# Reading an antibody interface on maleylpyruvate isomerase

The surface this antibody Fv covers on maleylpyruvate isomerase, an enzyme from Actinomycetes, spans helices near both ends of the target's sequence and their adjoining loops. It is rich in aspartate and arginine, with an exposed tryptophan to one side. All structures and binding effects here are computed, not measured, and may be mistaken.

Target sequence: MSQPTRAALEWVRDDYEDLVRDADPRHLEAPSHGTRWTNRELLFHMWFGQRIARVMVPVMGGFSRLPAAVSHRYATALTWATAPYEWVNYAGSVAGARFAGLERARRWMARDTDWLLRWGEGASDADLGRGMSVPAGWDPYFQPWMSRAELLTWAPEHYRHHRRQLTLDRP

Starting design: VH: EVQLVQSGAEVKKPGASVKVSCKASGFTNKSGKYHWVRQRPGQGLEWIGWIRGGDDSTMFDPKFQGKARITVDASISTAYLELSRLRSDDTAVYYCSRKSLTYWGQGTLVTVSS VL: AVVMTQTPLSLPVTLGQPASISCKSSQSVLSPVGEESLNWFQQRPGQSPKRLIYLLDMLSSGVPDRFSGSGSGTDFTLKISRVEAEDLGVYYCWQDLSKRITFGQGTKLEIK

Binder residues carry H: or L: for the heavy or light chain, and target residues have no prefix. Numbering is sequential along each chain. Each candidate is built on the best design so far, initially the starting design, and compared with it.

## H:S31K

Predicted affinity decreases with H:S31K. In CDR-H1, H:Ser31 rests against Arg21. The candidate cannot be placed reliably, so its contacts are unknown, but a lysine here would bring positive charge near the arginine, and repulsion is plausible.

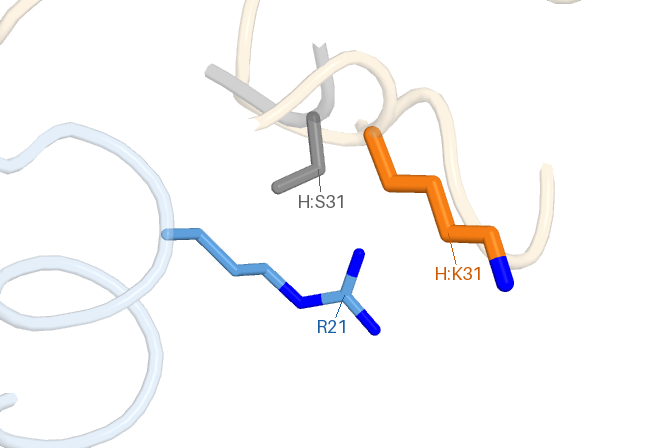
H:S31K beside Arg21, with the old side chain in gray, the new one in orange and target residues in blue. These views use one predicted model apiece and draw its polar contacts as dashes; only those that persist from model to model count as bonds in the text.

## L:P32E

L:P32E is predicted to be strongly deleterious. The CDR-L1 proline lies against Ala7 and Trp11, a nonpolar patch suited to its ring. No trustworthy pose emerges for glutamate, which probably both mismatches that patch and loosens the loop.

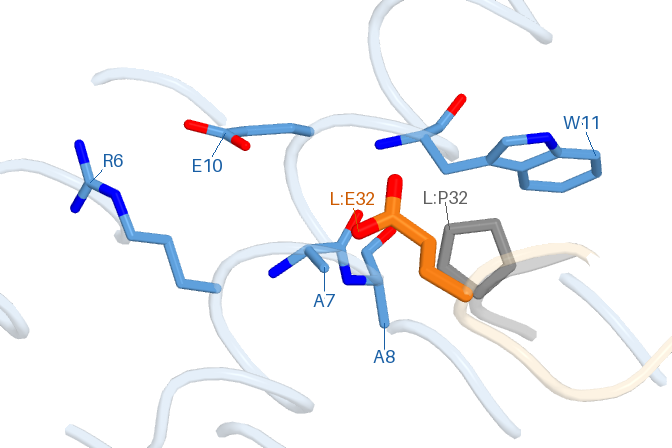
L:P32E laid onto the earlier design's pose, near Ala7, Ala8 and Trp11.

## H:G32K + L:Y54A

With H:G32K + L:Y54A, predicted affinity is much lower. H:Gly32 in CDR-H1 makes a backbone-to-backbone hydrogen bond with Arg21, and the framework residue L:Tyr54 lies against Asp169. The pair adds bulk at one close contact and removes an aromatic ring from another. The resulting arrangement is uncertain, and either replacement could be responsible.

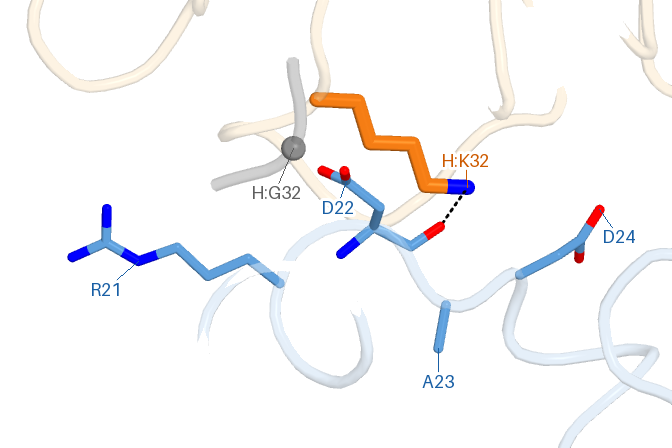
H:G32K with Arg21, Asp22, Ala23 and Asp24.

## H:G32S

H:G32S alone causes a large drop in predicted affinity. The modelled complex is too uncertain to show whether the backbone bond to Arg21 survives. Because serine is small, the result suggests that this close approach has little room for a polar side chain.

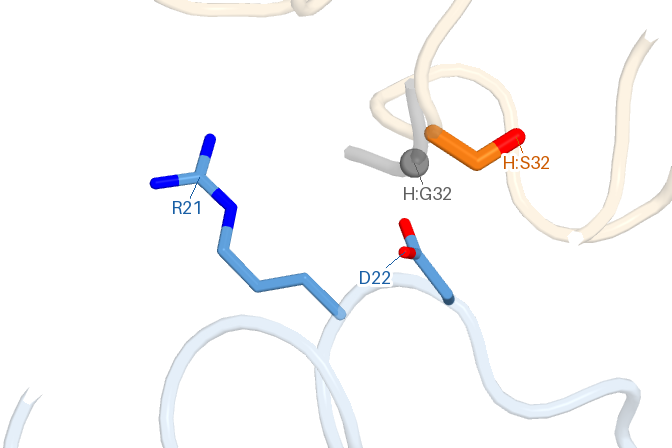
H:G32S next to Arg21 and Asp22.

## L:D57W

Predicted affinity falls sharply for L:D57W. The CDR-L2 aspartate only grazes Arg164, and tryptophan yields no dependable pose. Even a loosely placed carboxylate can complement an arginine, so lost charge, added bulk or both may account for the fall.

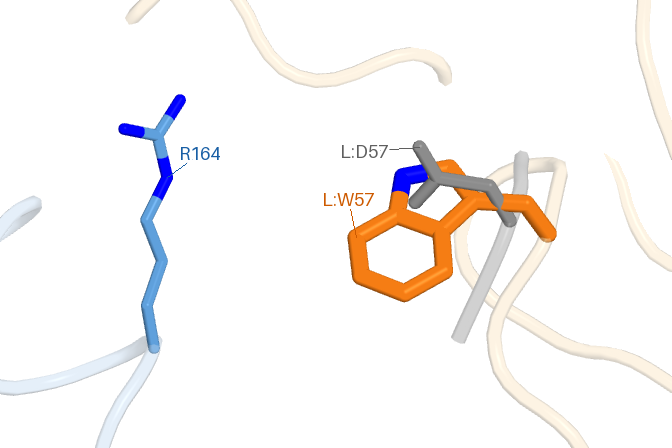
L:D57W beside Arg164.

## H:G32N + H:T102Y

The pair H:G32N + H:T102Y is predicted to be highly deleterious. H:Gly32 again gives way to a polar residue at its backbone contact with Arg21, while H:Thr102 in CDR-H3 has no lasting contact to lose. The new contacts are unresolved. The serine result casts suspicion on asparagine, leaving tyrosine's own effect unknown.

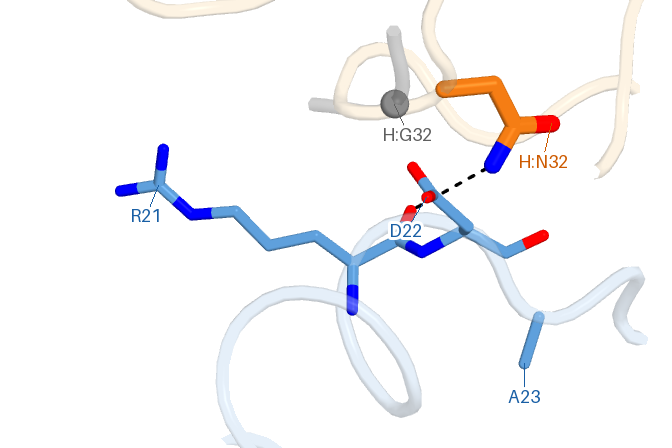
H:G32N with Arg21, Asp22 and Ala23.

## H:R52D

Reversing a CDR-H2 charge with H:R52D is predicted to be neutral. The arginine forms a salt bridge with Asp18 but lies against the like-charged Arg21. Aspartate does the opposite, bridging to Arg21 while sitting near Asp18. Where opposite target charges are neighbors, either sign apparently meets both attraction and repulsion.

Elsewhere, H:Arg98 gains a salt bridge to Asp22 and L:Lys99 one to Asp14, while the backbone hydrogen bonds from H:Gly32 to Arg21 and H:Lys33 to Asp22 disappear. H:Arg52 is retained.

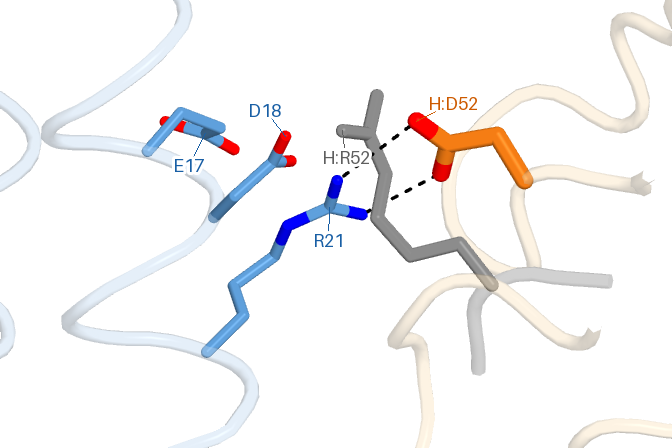
H:R52D with Glu17, Asp18 and Arg21.

## L:S61L

Predicted affinity is lower with L:S61L. This CDR-L2 serine sits against Arg170 and Pro171 at the target's C-terminus. Leucine may be too bulky or nonpolar for that edge, although the candidate's placement is too doubtful to tell.

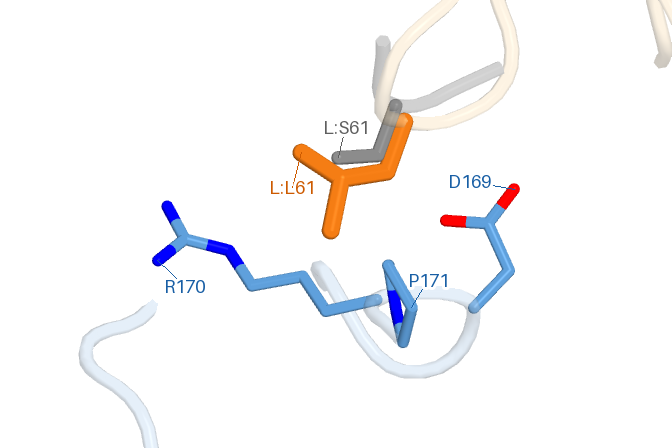
L:S61L near Asp169, Arg170 and Pro171.

## L:S31G + L:Y54K

Together, L:S31G + L:Y54K decrease predicted affinity. L:Ser31 in CDR-L1 touches Trp11, and L:Tyr54 touches Asp169. Lysine might seem a natural partner for that aspartate, but no reliable pose supports a salt bridge. Losing either original side chain could cost packing.

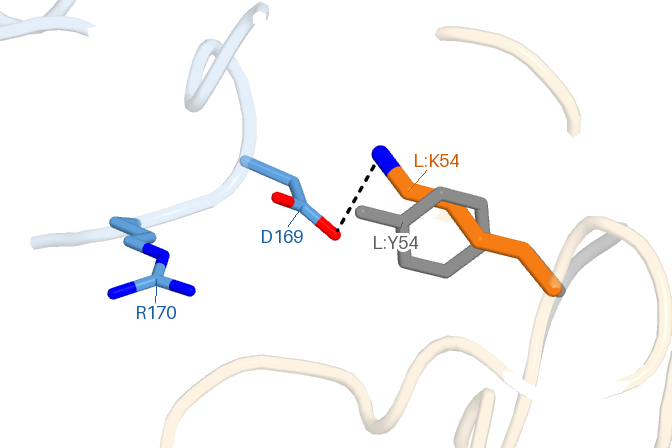
L:Y54K beside Asp169 and Arg170.

## H:K99Q + H:S100L

Predicted affinity increases greatly with H:K99Q + H:S100L, both in CDR-H3. H:Lys99 lies against Asp24 and hydrogen-bonds to His27 and the backbone of Leu168. Glutamine only brushes these residues, along with Asp22 and Asp169. H:Ser100 grazes Asp22, whereas leucine has no persistent target contact.

The contacts do not explain the gain. Removing a partly enclosed charge or reshaping the loop could contribute, and neither replacement can be credited alone. Both are carried forward in the new best design so far.

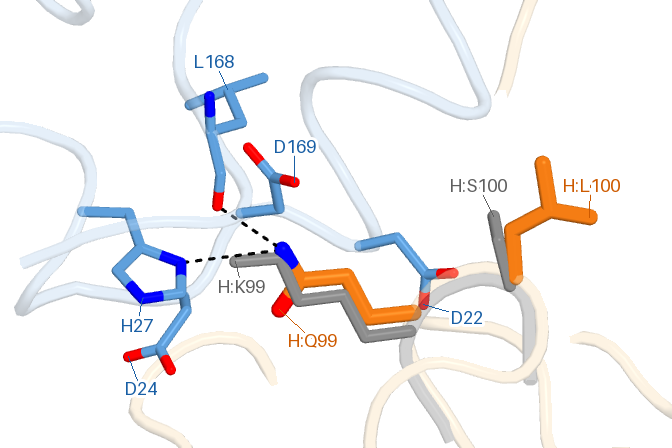
H:K99Q + H:S100L with Asp22, Asp24, His27, Leu168 and Asp169.

## H:G32E + H:Y103F + L:S31E

H:G32E + H:Y103F + L:S31E gives a much lower predicted affinity. H:Gly32, now only lightly touching Arg21 and Asp22, becomes a glutamate pressed against Asp22 and close to Asp24. In CDR-H3, H:Tyr103 packs against and hydrogen-bonds to His27, while phenylalanine, lacking the hydroxyl, merely skims Arg26.

L:Glu31 keeps serine's contact with Trp11 and adds a hydrogen bond, and H:Lys33 and H:Arg52 gain salt bridges to Asp22. Charge repulsion and the lost His27 contact may outweigh these additions.

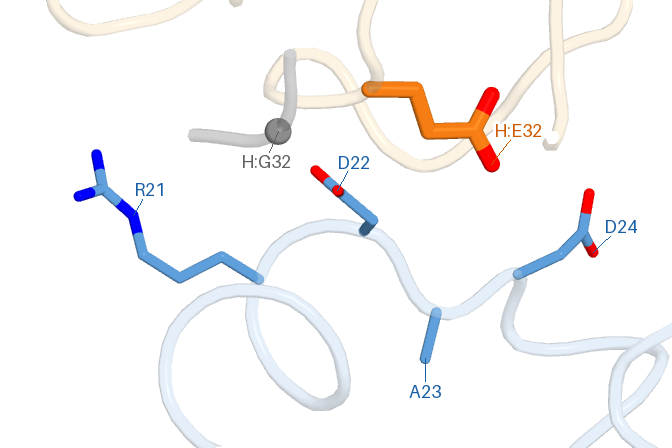
H:G32E with Arg21, Asp22, Ala23 and Asp24.

## H:N29K + H:Q99N + L:M58W

A steep decrease in predicted affinity follows H:N29K + H:Q99N + L:M58W. In CDR-H1, lysine loses the hydrogen bond that H:Asn29 makes to the Arg21 backbone. H:Asn99 bonds to Asp24 in place of glutamine's light contacts. In CDR-L2, tryptophan lies against His33, whereas methionine lies against Arg164.

Salt bridges to Asp22 appear here too, so they evidently do not guarantee improvement. The lost backbone bond and Arg164 packing are plausible costs, but cannot be separated.

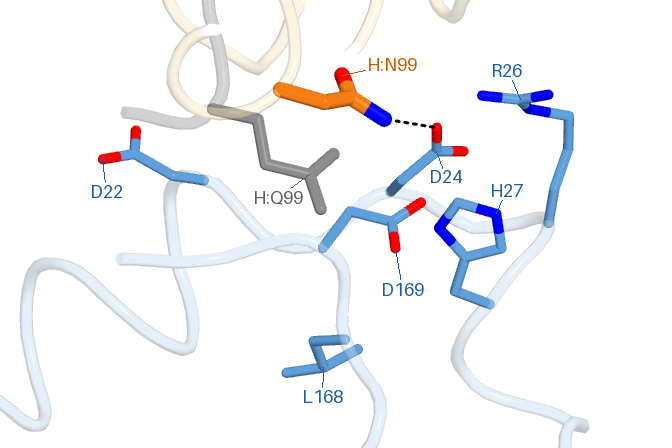
H:Q99N with Asp22, Asp24, His27 and Asp169.

## H:T102L

H:T102L is predicted to be beneficial. Threonine makes no steady contact, but leucine reaches Asp169 and packs against it. A charged residue still offers carbon atoms to rest on, and this added packing probably explains the gain. The candidate becomes the best design so far.

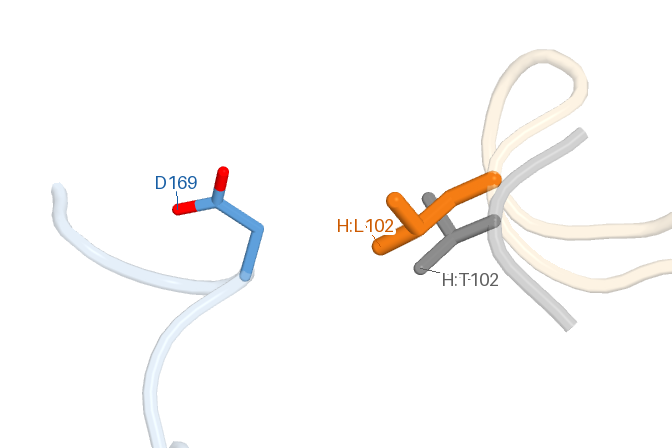
H:T102L beside Asp169.

## H:S31N + H:G32A + L:S60I

With H:S31N + H:G32A + L:S60I, predicted affinity is higher. H:Asn31 trades serine's hydrogen bond to Arg21 for slight contact with Arg21 and Asp22. H:Ala32 settles against Asp22, which glycine only grazes. In CDR-L2, L:Ile60 loses serine's faint contact with Asp169.

Nearby, H:Asn29 shifts its packing from Arg21 to Ala23, H:Arg52 gains a salt bridge to Asp22, and H:Asp55 gains one to Arg21. H:Tyr103 loses a hydrogen bond to Asp24, and L:Ser61 leaves Asp169.

A methyl group may fit at position 32 where polar groups do not, though alanine is not tested alone and the surrounding design has changed since the serine candidate. All three replacements are carried forward.

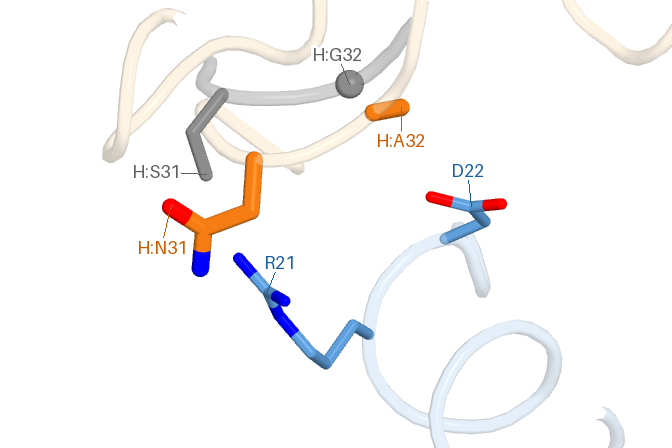
H:G32A + H:S31N near Arg21 and Asp22, with the old binder laid onto the new pose.

## H:L102R

Predicted affinity decreases for H:L102R. Arginine keeps leucine's packing against Asp169 and adds hydrogen bonds to His27 and the Leu168 backbone, but H:Tyr103 loses its bond to His27. Arginine may be competing with tyrosine, while shedding water from its charge without gaining a salt bridge. Leucine stays.

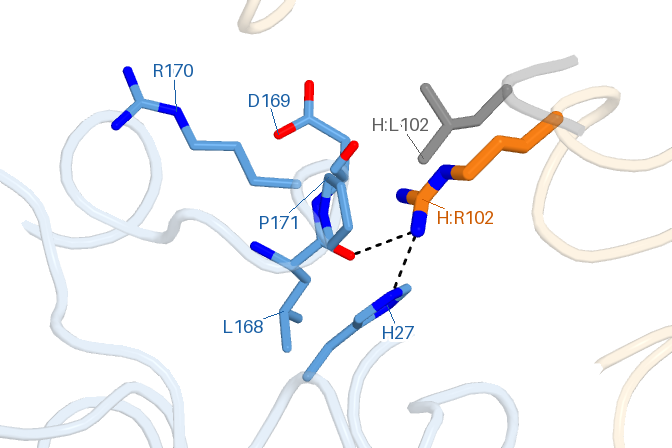
H:L102R with His27, Leu168 and Asp169.

## H:D56G + L:M58I + L:R100T

Predicted affinity is essentially unchanged by H:D56G + L:M58I + L:R100T. Position 56 in CDR-H2 and position 100 in CDR-L3 lack steady target contacts before and after, and L:Ile58 rests on Arg164 as methionine does. L:Lys99 loses its salt bridge to Asp18, suggesting that this bridge is dispensable here. None of the replacements is kept.

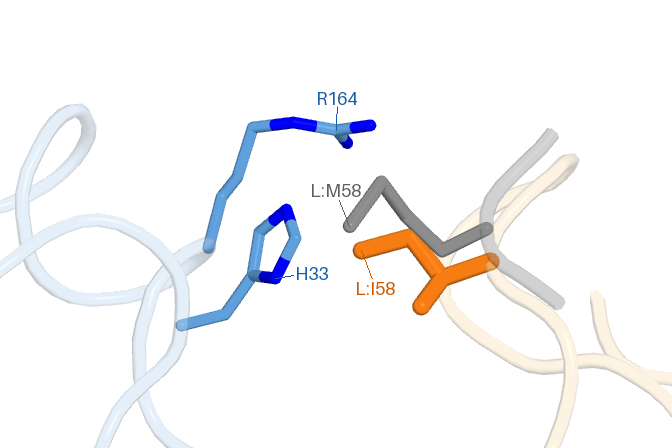
L:M58I near His33 and Arg164.

## H:Q99P + L:M58I

H:Q99P + L:M58I is predicted to be neutral. Glutamine, which in the best design so far hydrogen-bonds to the Leu168 backbone, gives way to a proline lying against Asp22. Isoleucine again preserves the Arg164 contact. New packing may offset the lost bond, and the best design so far stands.

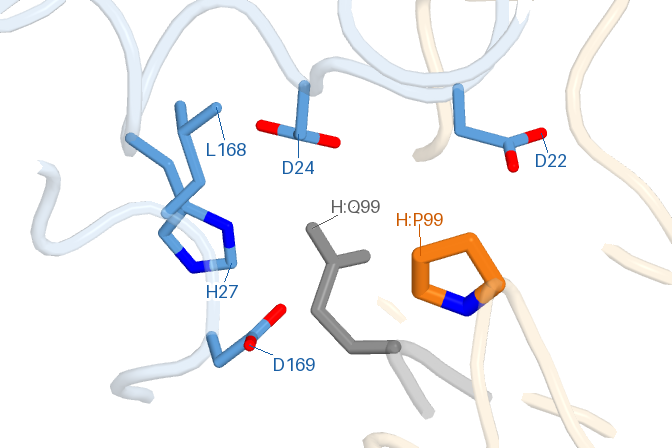
H:Q99P with Asp22, Asp24, His27, Leu168 and Asp169.

## The resulting design

The overall best carries H:S31N + H:G32A + H:K99Q + H:S100L + H:T102L + L:S60I. Its predicted affinity is far higher than the starting design's, and its interface is modelled with confidence.

Final design: VH: EVQLVQSGAEVKKPGASVKVSCKASGFTNKNAKYHWVRQRPGQGLEWIGWIRGGDDSTMFDPKFQGKARITVDASISTAYLELSRLRSDDTAVYYCSRQLLLYWGQGTLVTVSS VL: AVVMTQTPLSLPVTLGQPASISCKSSQSVLSPVGEESLNWFQQRPGQSPKRLIYLLDMLISGVPDRFSGSGSGTDFTLKISRVEAEDLGVYYCWQDLSKRITFGQGTKLEIK

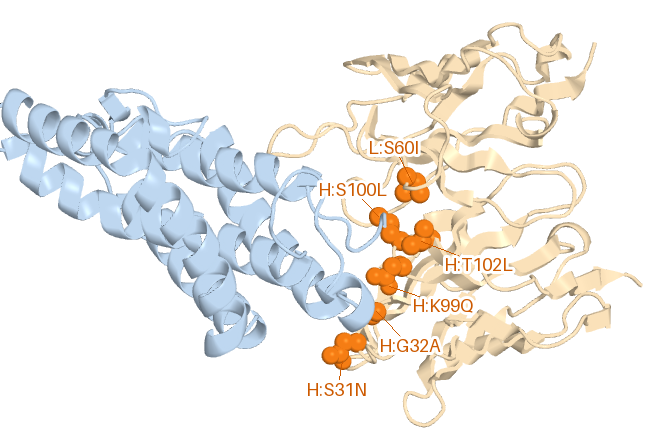
The whole final complex, with the target in pale blue, the binder in pale orange and side chains that differ from the start as orange spheres.

## What this target wants from a binder

Along Asp18 to Ala23, the predictions favor a close-fitting CDR-H1, with H:Asn29 bonding to the target backbone and a small nonpolar residue, alanine or glycine, at H:32. H:Lys33, H:Arg52 and H:Asp55 supply salt bridges, although H:52 tolerates either charge.

Around His27, Leu168 and Asp169, they favor uncharged CDR-H3 side chains: glutamine or proline at H:99 in the company of H:Leu100, leucine at H:102, and probably tyrosine with its hydroxyl at H:103.

On the light chain, the favored design sets L:Pro32 and L:Val33 against the nonpolar patch at Trp11. The acidic L:Glu35 and L:Asp57 pair with Arg163 and Arg164, and methionine or isoleucine at L:58 packs against Arg164.

The predictions argue against polar or large side chains at H:32, lysine at H:31, arginine at H:102, glutamate at L:32, tryptophan at L:57 and leucine at L:61. On this highly charged surface, they often favor a snug, uncharged side chain over one that adds polar bonds.